Client: The target is a DUF4248 domain-containing protein from Parabacteroides.

Target sequence: MKVSDYSGEEKFPIKSYGFTELGLLYNPDLQPGSAAQSLKRWIHHNPQLTAALTKSGWLKGQRKFTPLQVQQIVCFLGEP

Starting minibinder sequence: HLSVEEKLNIVMRSAQRAFRRVLREVKKGSSPEEKRRALIEAYARAIAKAFRDLGLPPVPVEELKRFIRKFPHFSMRQIRSALREIIRDMMA

Modelled complex:
Amino acid sequence: MKVSDYSGEEKFPIKSYGFTELGLLYNPDLQPGSAAQSLKRWIHHNPQLTAALTKSGWLKGQRKFTPLQVQQIVCFLGEP
Amino acid sequence: HLSVEEKLNIVMRSAQRAFRRVLREVKKGSSPEEKRRALIEAYARAIAKAFRDLGLPPVPVEELKRFIRKFPHFSMRQIRSALREIIRDMMA
């Protein structure tokens, strides 16, 4: 059976997620604070994503992402 | 000897490191298609290298690119799940 025959079928649901919650989805082996900081750093290292999130109303100190913001994150960083 | 899960973790870490490096280093002028192509290439080459490093049967990079193309959103969860089965079958 060729590697290209394997597939996964479930999609990542686009909904509101907490900042730390999403961070843990991307880095499940880190502690919550570290996972959140890793996600924050990753977003800031992607200027196009940072700009898109700012345009959609992402504010400093916001603890949850809207579904639109989650869609933008997934679009730029891939799904967790 | 490493278990399926230990090998899977090594493969996923290598692949994610390469993927995230491309995301950080992609030029602002790159088209979405150029960016996607670079991400697929990096992911596939990292998996191929990790398979070789672990002593798993080698898989051509072009086949790994076809595999990664099946996940247009680069879902870590879906890719990890599929790779788990691949590694399990290779070790059977």
């Amino acid at each position: 059976m060729k590697v290209s025959d394997y597939s996964g079928e479930e999609k990542f649901p686009i909904k509101s997620y907490g900042f730390t919650e999403l961070g843990l989805l991307y880095n499940p082996d880190l502690q919550p604070g570290s996972a959140a900081q890793s996600l924050k750093r990753w977003i800031h290292h992607n200027p196009q994503l940072t700009a898109a999130l700012t345009k959609s109303g992402w504010l400093k100190g916001q603890r949850k992402f809207t579904p639109l913001q989650v869609q933008q994150i997934v679009c730029f960083l891939g799904e967790p | 000897h490493l278990s399926v899960e230990e090998k899977l973790n090594i493969v996923m870490r290598s692949a994610q490191r390469a993927f995230r490096r491309v995301l950080r280093e992609v030029k602002k002028g790159s088209s979405p298609e150029e960016k996607r192509r670079a991400l697929i290439e990096a992911y596939a080459r990292a998996i191929a290298k990790a398979f070789r490093d672990l002593g798993l049967p080698p898989v051509p990079v072009e086949e790994l690119k076809r595999f990664i193309r099946k996940f247009p959103h680069f879902s870590m969860r879906q890719i990890r799940s599929a790779l788990r089965e691949i590694i399990r079958d290779m070790m059977a």

Consultant: Every structure and binding outcome discussed here is a computational prediction, not a measurement.

Client: Is predicted binding gained or reduced with F19L, R20Q and L64K?

Consultant: Greatly reduced. In the binder's first helix, Phe19 originally rests against target Leu77, while Arg20 touches target Trp42 and hydrogen-bonds to Asn27 and the Tyr26 backbone. Binder Leu64 only grazes the target. This candidate cannot be placed reliably, and no single mutation can be blamed.

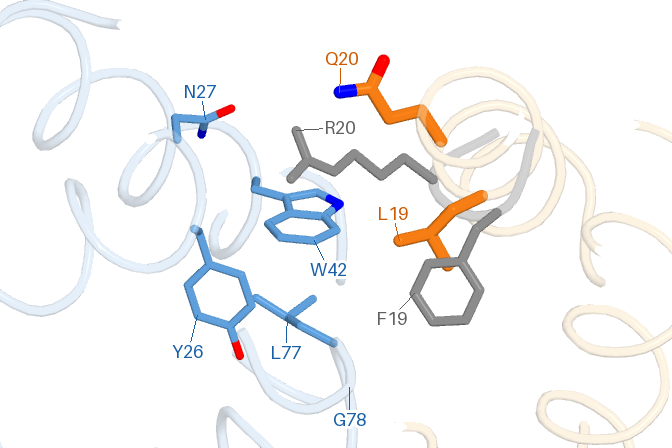
R20Q and F19L are overlaid on the parent pose near target Tyr26, Asn27, Trp42 and Leu77, with old side chains gray, new ones orange and target residues blue. In every panel, a dashed line is a polar contact in that particular model; the discussion ignores those that don't recur across predictions.

Client: My colleague expects H73E to bind more poorly than the parent sequence. Is that so?

Consultant: Yes, the prediction agrees. The binder's loop residue His73 lies against target Glu79, their backbones hydrogen-bonded. The new arrangement is uncertain, but a glutamate there may be repelled by Glu79.

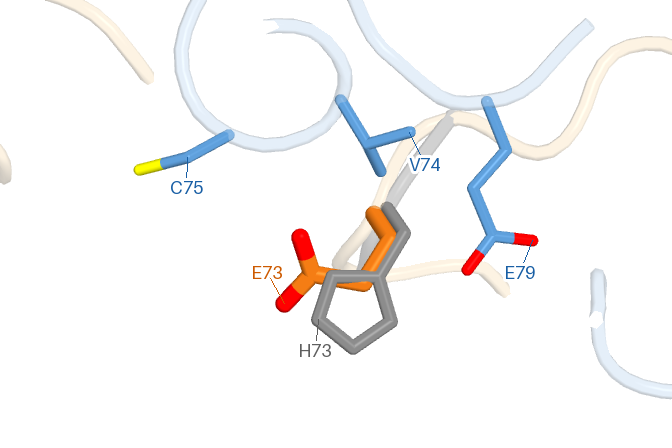
H73E is overlaid on the parent pose near target Val74, Cys75 and Glu79.

Client: Following F19K and R77K, how does binding compare with the parent sequence?

Consultant: It is predicted to be far worse, with no dependable binding geometry. The binder gives up the ring that meets target Leu77 and the arginine that forms a salt bridge with target Glu10. Their effects cannot be separated.

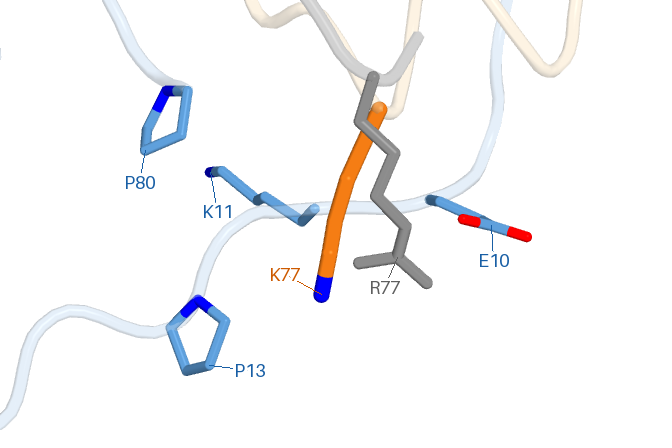
R77K is shown with target Glu10, Lys11 and Pro80.

Client: Do R66Y and F71Y increase or reduce binding?

Consultant: They reduce predicted binding. Binder Arg66 originally just brushes target Ser4, and binder Phe71 sits against target Ser7. The candidate's placement is too uncertain for contacts to explain the decline.

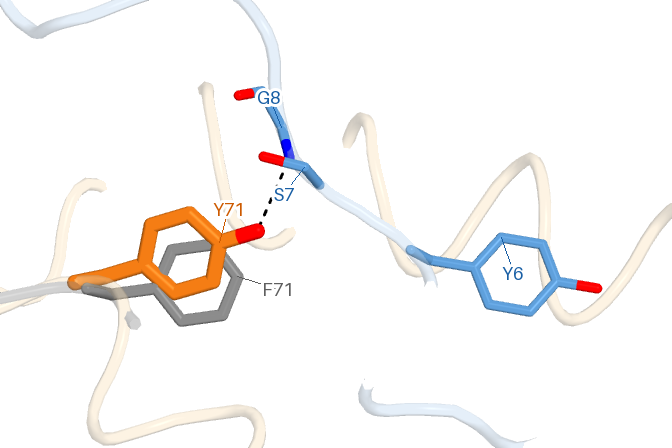
F71Y appears beside target Tyr6, Ser7 and Gly8.

Client: My colleague suspects that R20V, A82L and E85Y weaken binding. What is your opinion?

Consultant: They do in the prediction, severely. Valine cannot make binder Arg20's side-chain hydrogen bonds, and larger residues at 82 and 85 in the fourth helix might crowd target Tyr6, which both originals touch. That is inference, since no trustworthy complex emerges.

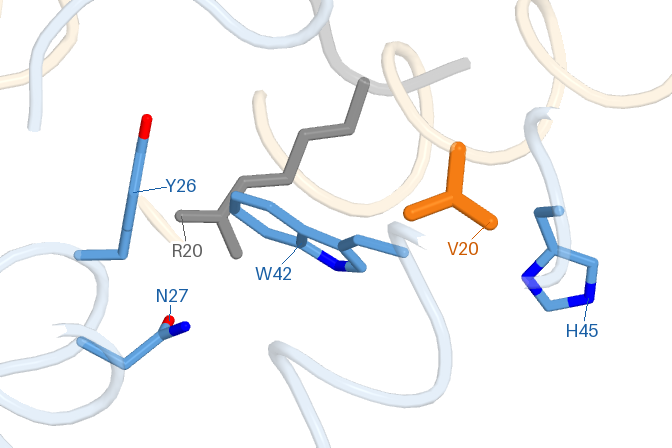
R20V is shown with target Tyr26, Asn27 and Trp42.

Client: How does the candidate with L23H, F71M and I86R compare?

Consultant: Its computed binding is much worse, and its position unresolved. Besides changing Phe71, it replaces binder Leu23, which nestles against target Trp42 and Leu77, and binder Ile86, which meets target Val3 and Tyr6. Polar replacements plausibly suit those hydrophobic patches poorly.

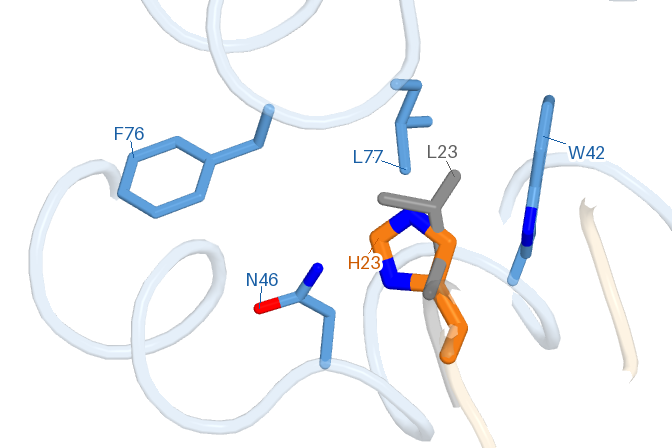
L23H is overlaid on the parent pose near target Trp42, Phe76 and Leu77.

Client: Is binding gained or reduced with Q16R and F19R?

Consultant: Gained, by a large predicted margin, so this becomes the parent sequence. Binder Gln16 has no consistent partner, whereas Arg16 reaches target Pro28 and forms a salt bridge with Asp29. Binder Arg19 trades the contact with target Leu77 for packing against Tyr26 and hydrogen bonds to the Tyr26 and Glu79 backbones. Arginine's branched tip can bridge backbone oxygens, which may help, though the credit belongs to the pair. Binder Arg20 also gains a salt bridge to Asp29, while some hydrogen bonds elsewhere disappear.

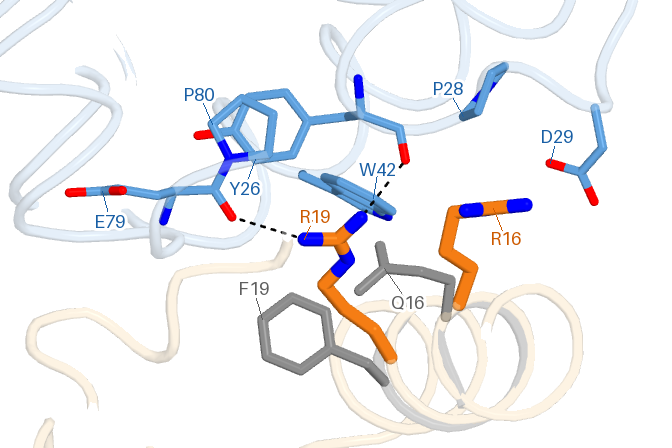
F19R and Q16R are shown near target Tyr26, Pro28, Asp29 and Glu79, with the old binder overlaid on the new pose.

Client: Is it true, as my colleague thinks, that E85R binds more poorly?

Consultant: No, it is predicted to bind more strongly and is carried forward. Like the glutamate, binder Arg85 lies against target Tyr6, but it adds a hydrogen bond to the Ser7 backbone. That longer, hydrogen-donating side chain apparently outweighs contacts lost by binder Gln78 and Ala82.

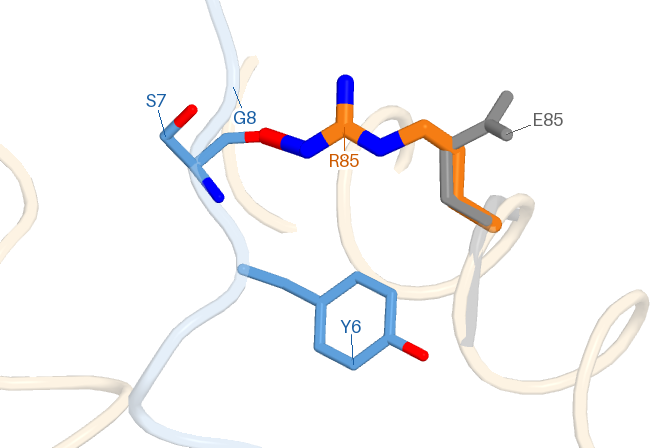
E85R appears with target Tyr6, Ser7 and Gly8.

Client: Following H73Q and R77Y, how does the binder fare?

Consultant: Far worse than the parent sequence, as modelled. Binder Gln73 keeps its hold on target Glu79 but loses histidine's contacts with Val74, Cys75 and Gly78. Binder Tyr77 touches target Glu10, Lys11 and Phe12 but lacks the Glu10 salt bridge. Either mutation could be responsible.

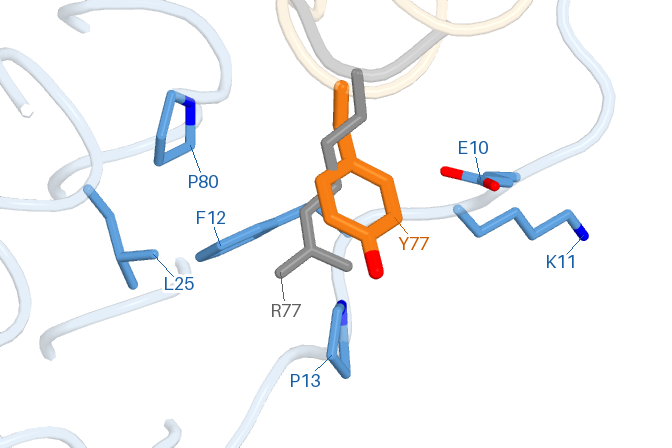
R77Y is shown with target Glu10, Lys11, Phe12 and Pro80.

Client: Is binding gained or reduced with R19F and E63S?

Consultant: Sharply reduced in the prediction, with no reliable placement. Phenylalanine cannot supply binder Arg19's hydrogen bonds, and serine in the third helix may be too short to reach the target Val3 backbone as Glu63 does.

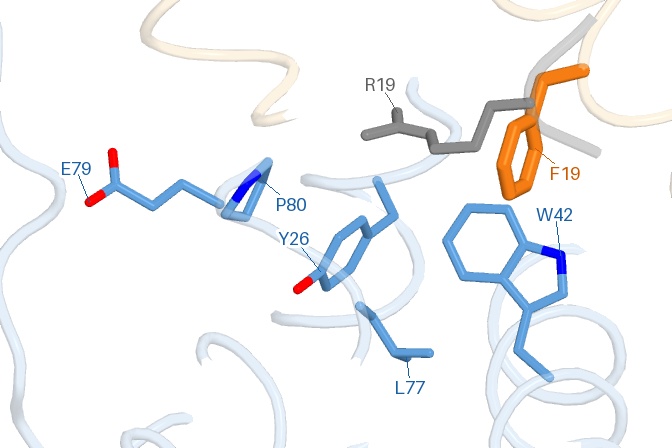
R19F appears with target Tyr26, Trp42, Leu77 and Glu79.

Client: My colleague expects poorer binding from K28P with F74V. Do you agree?

Consultant: No, modelled binding is stronger, and both loop mutations join the parent sequence. Binder Pro28 meets target His45 and Pro47 just as lysine does, and binder position 74 still only skims target Glu79. New contacts arise elsewhere, including binder Arg24 with target His45 and binder Pro32 with target Phe76. A subtly reshaped loop is one possible cause.

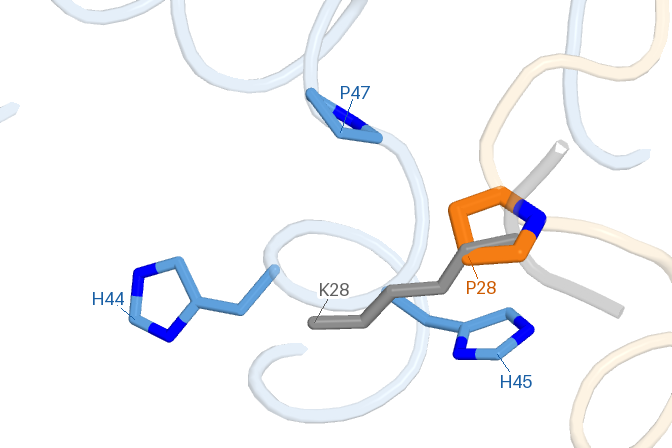
K28P is shown beside target His44, His45 and Pro47.

Client: With R16I, K35I and R77L, how does binding compare?

Consultant: It is predicted to be better, making this the parent sequence. Binder Ile16 retains contact with target Pro28 but forfeits the Asp29 salt bridge. In the second helix, Ile35 settles against target Phe76, which lysine hardly reaches. Binder Leu77 preserves arginine's contacts with target Glu10, Phe12 and Pro80. Added hydrophobic packing may explain the gain, though no mutation is isolated.

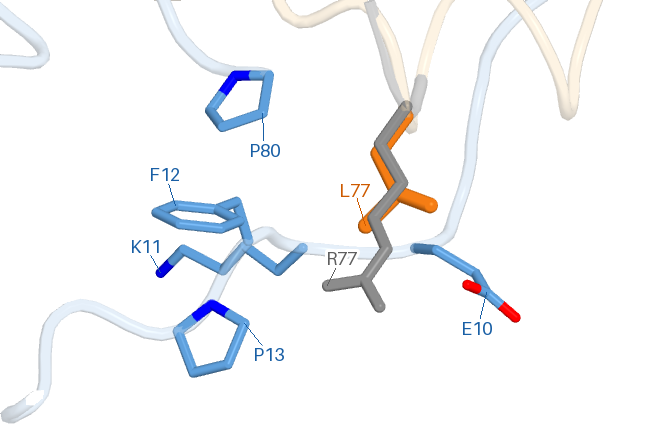
R77L appears with target Glu10, Phe12 and Pro80.

Client: Do P28V and H73L raise or lower binding?

Consultant: Neither; predicted binding is about the same, so the parent sequence stays. Binder Val28 keeps target Pro47 but loses His45. Binder Leu73 loses target Val74 and Gly78 but keeps its packing and backbone bond with Glu79, which may matter more.

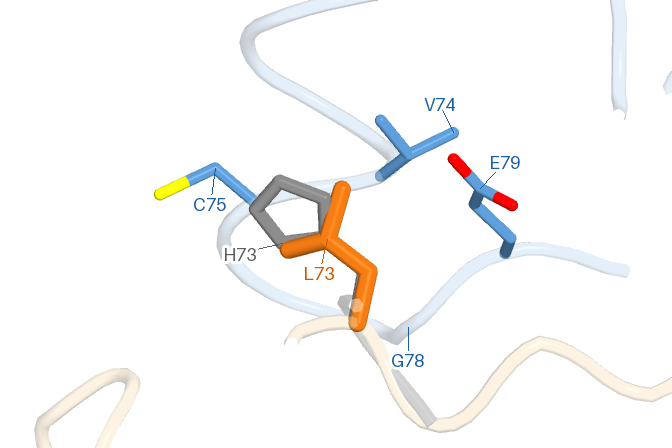
H73L is shown with target Val74, Gly78 and Glu79.

Client: Does I16R with Q78R bind more poorly, as my colleague believes?

Consultant: No, computed binding is comparable, and neither is kept. Binder Arg16 regains the salt bridge to target Asp29, while binder position 78 shifts its hydrogen bond from the backbone of target Glu10 to that of Gly8. The salt bridge therefore looks optional.

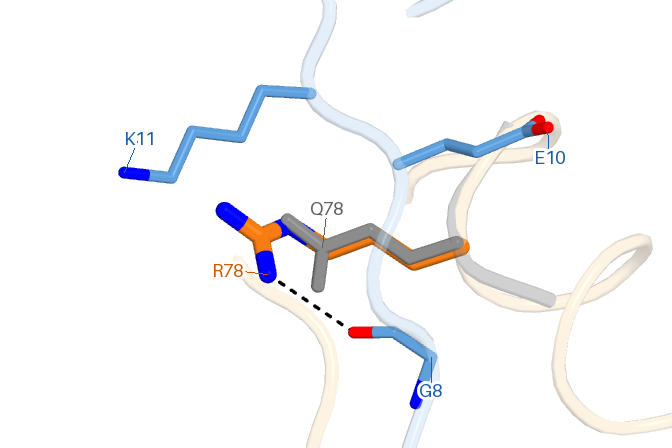
Q78R appears beside target Gly8, Glu10 and Lys11.

Client: Following K27P and L77R, how does the candidate compare?

Consultant: It is expected to bind comparably, and the parent sequence stands. Binder position 27 stays at the fringe of target His45. At binder position 77, either residue lies against target Glu10 and Phe12 and bonds to Pro80 through the backbone, suggesting that charge is unnecessary there.

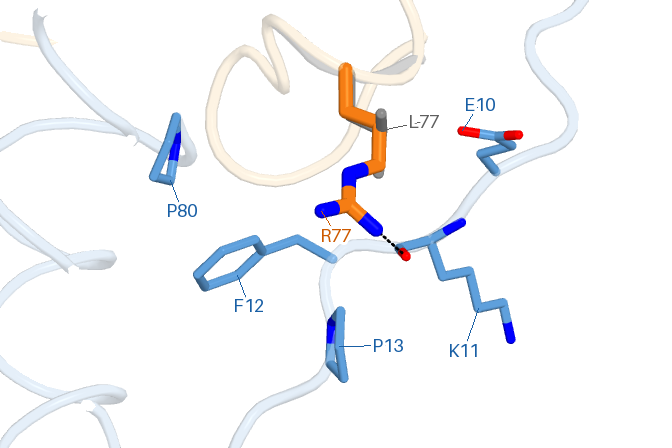
L77R is shown with target Glu10, Phe12 and Pro80.

Client: Is binding gained or reduced with L77A and I86L?

Consultant: Neither; the prediction is essentially unchanged, and they are not adopted. Binder Ala77 loses target Phe12 but keeps Glu10 and the backbone bond to Pro80. Binder Leu86 covers target Val3 and Tyr6 as isoleucine does, consistent with their similar chemistry.

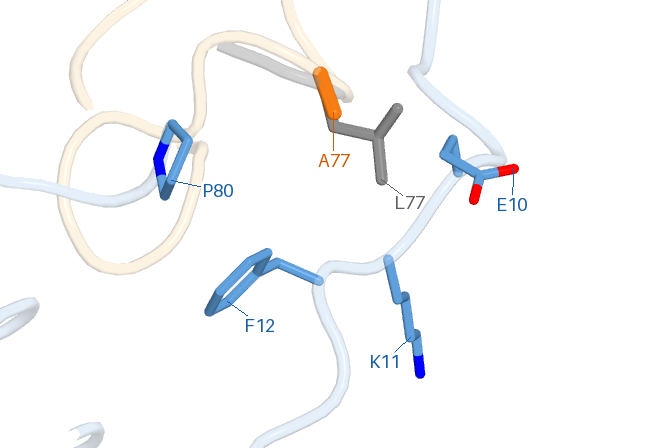
L77A appears with target Glu10, Phe12 and Pro80.

Client: Which candidate is best overall?

Consultant: The one carrying Q16I, F19R, K28P, K35I, F74V, R77L and E85R relative to the start. Its predicted binding is far better, and its interface is modelled with confidence.

Its sequence is: HLSVEEKLNIVMRSAIRARRRVLREVKPGSSPEEIRRALIEAYARAIAKAFRDLGLPPVPVEELKRFIRKFPHVSMLQIRSALRRIIRDMMA

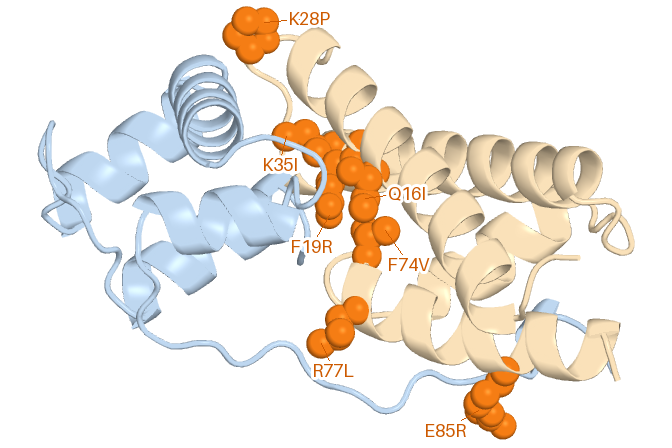
The whole final complex shows the target in pale blue and the binder in pale orange, with side chains that differ from the start as orange spheres.

Client: What does this target want from a binder?

Consultant: The predictions favor arginines at binder positions 19 and 20, hydrogen-bonding around target Tyr26, Asn27, Asp29 and Glu79, and at 85, reaching the target Ser7 backbone. Only the gain at 85 is isolated by a single mutation.

They also favor hydrophobic side chains at binder position 23 against target Trp42 and Leu77, at 35 against Phe76, and at 86 against Val3 and Tyr6, with binder Glu63 bonding to the Val3 backbone. Binder positions 73, 76 and 77 hold target Glu79 and Pro80 backbone to backbone, which may explain some latitude: histidine or leucine appears acceptable at 73, and leucine, arginine or alanine at 77.

They disfavor glutamate at 73. With less certainty, because these mutations come in groups, they also argue against replacing Arg19 or Arg20, shortening Glu63, putting polar residues at 23 or 86, and combining Gln73 with Tyr77.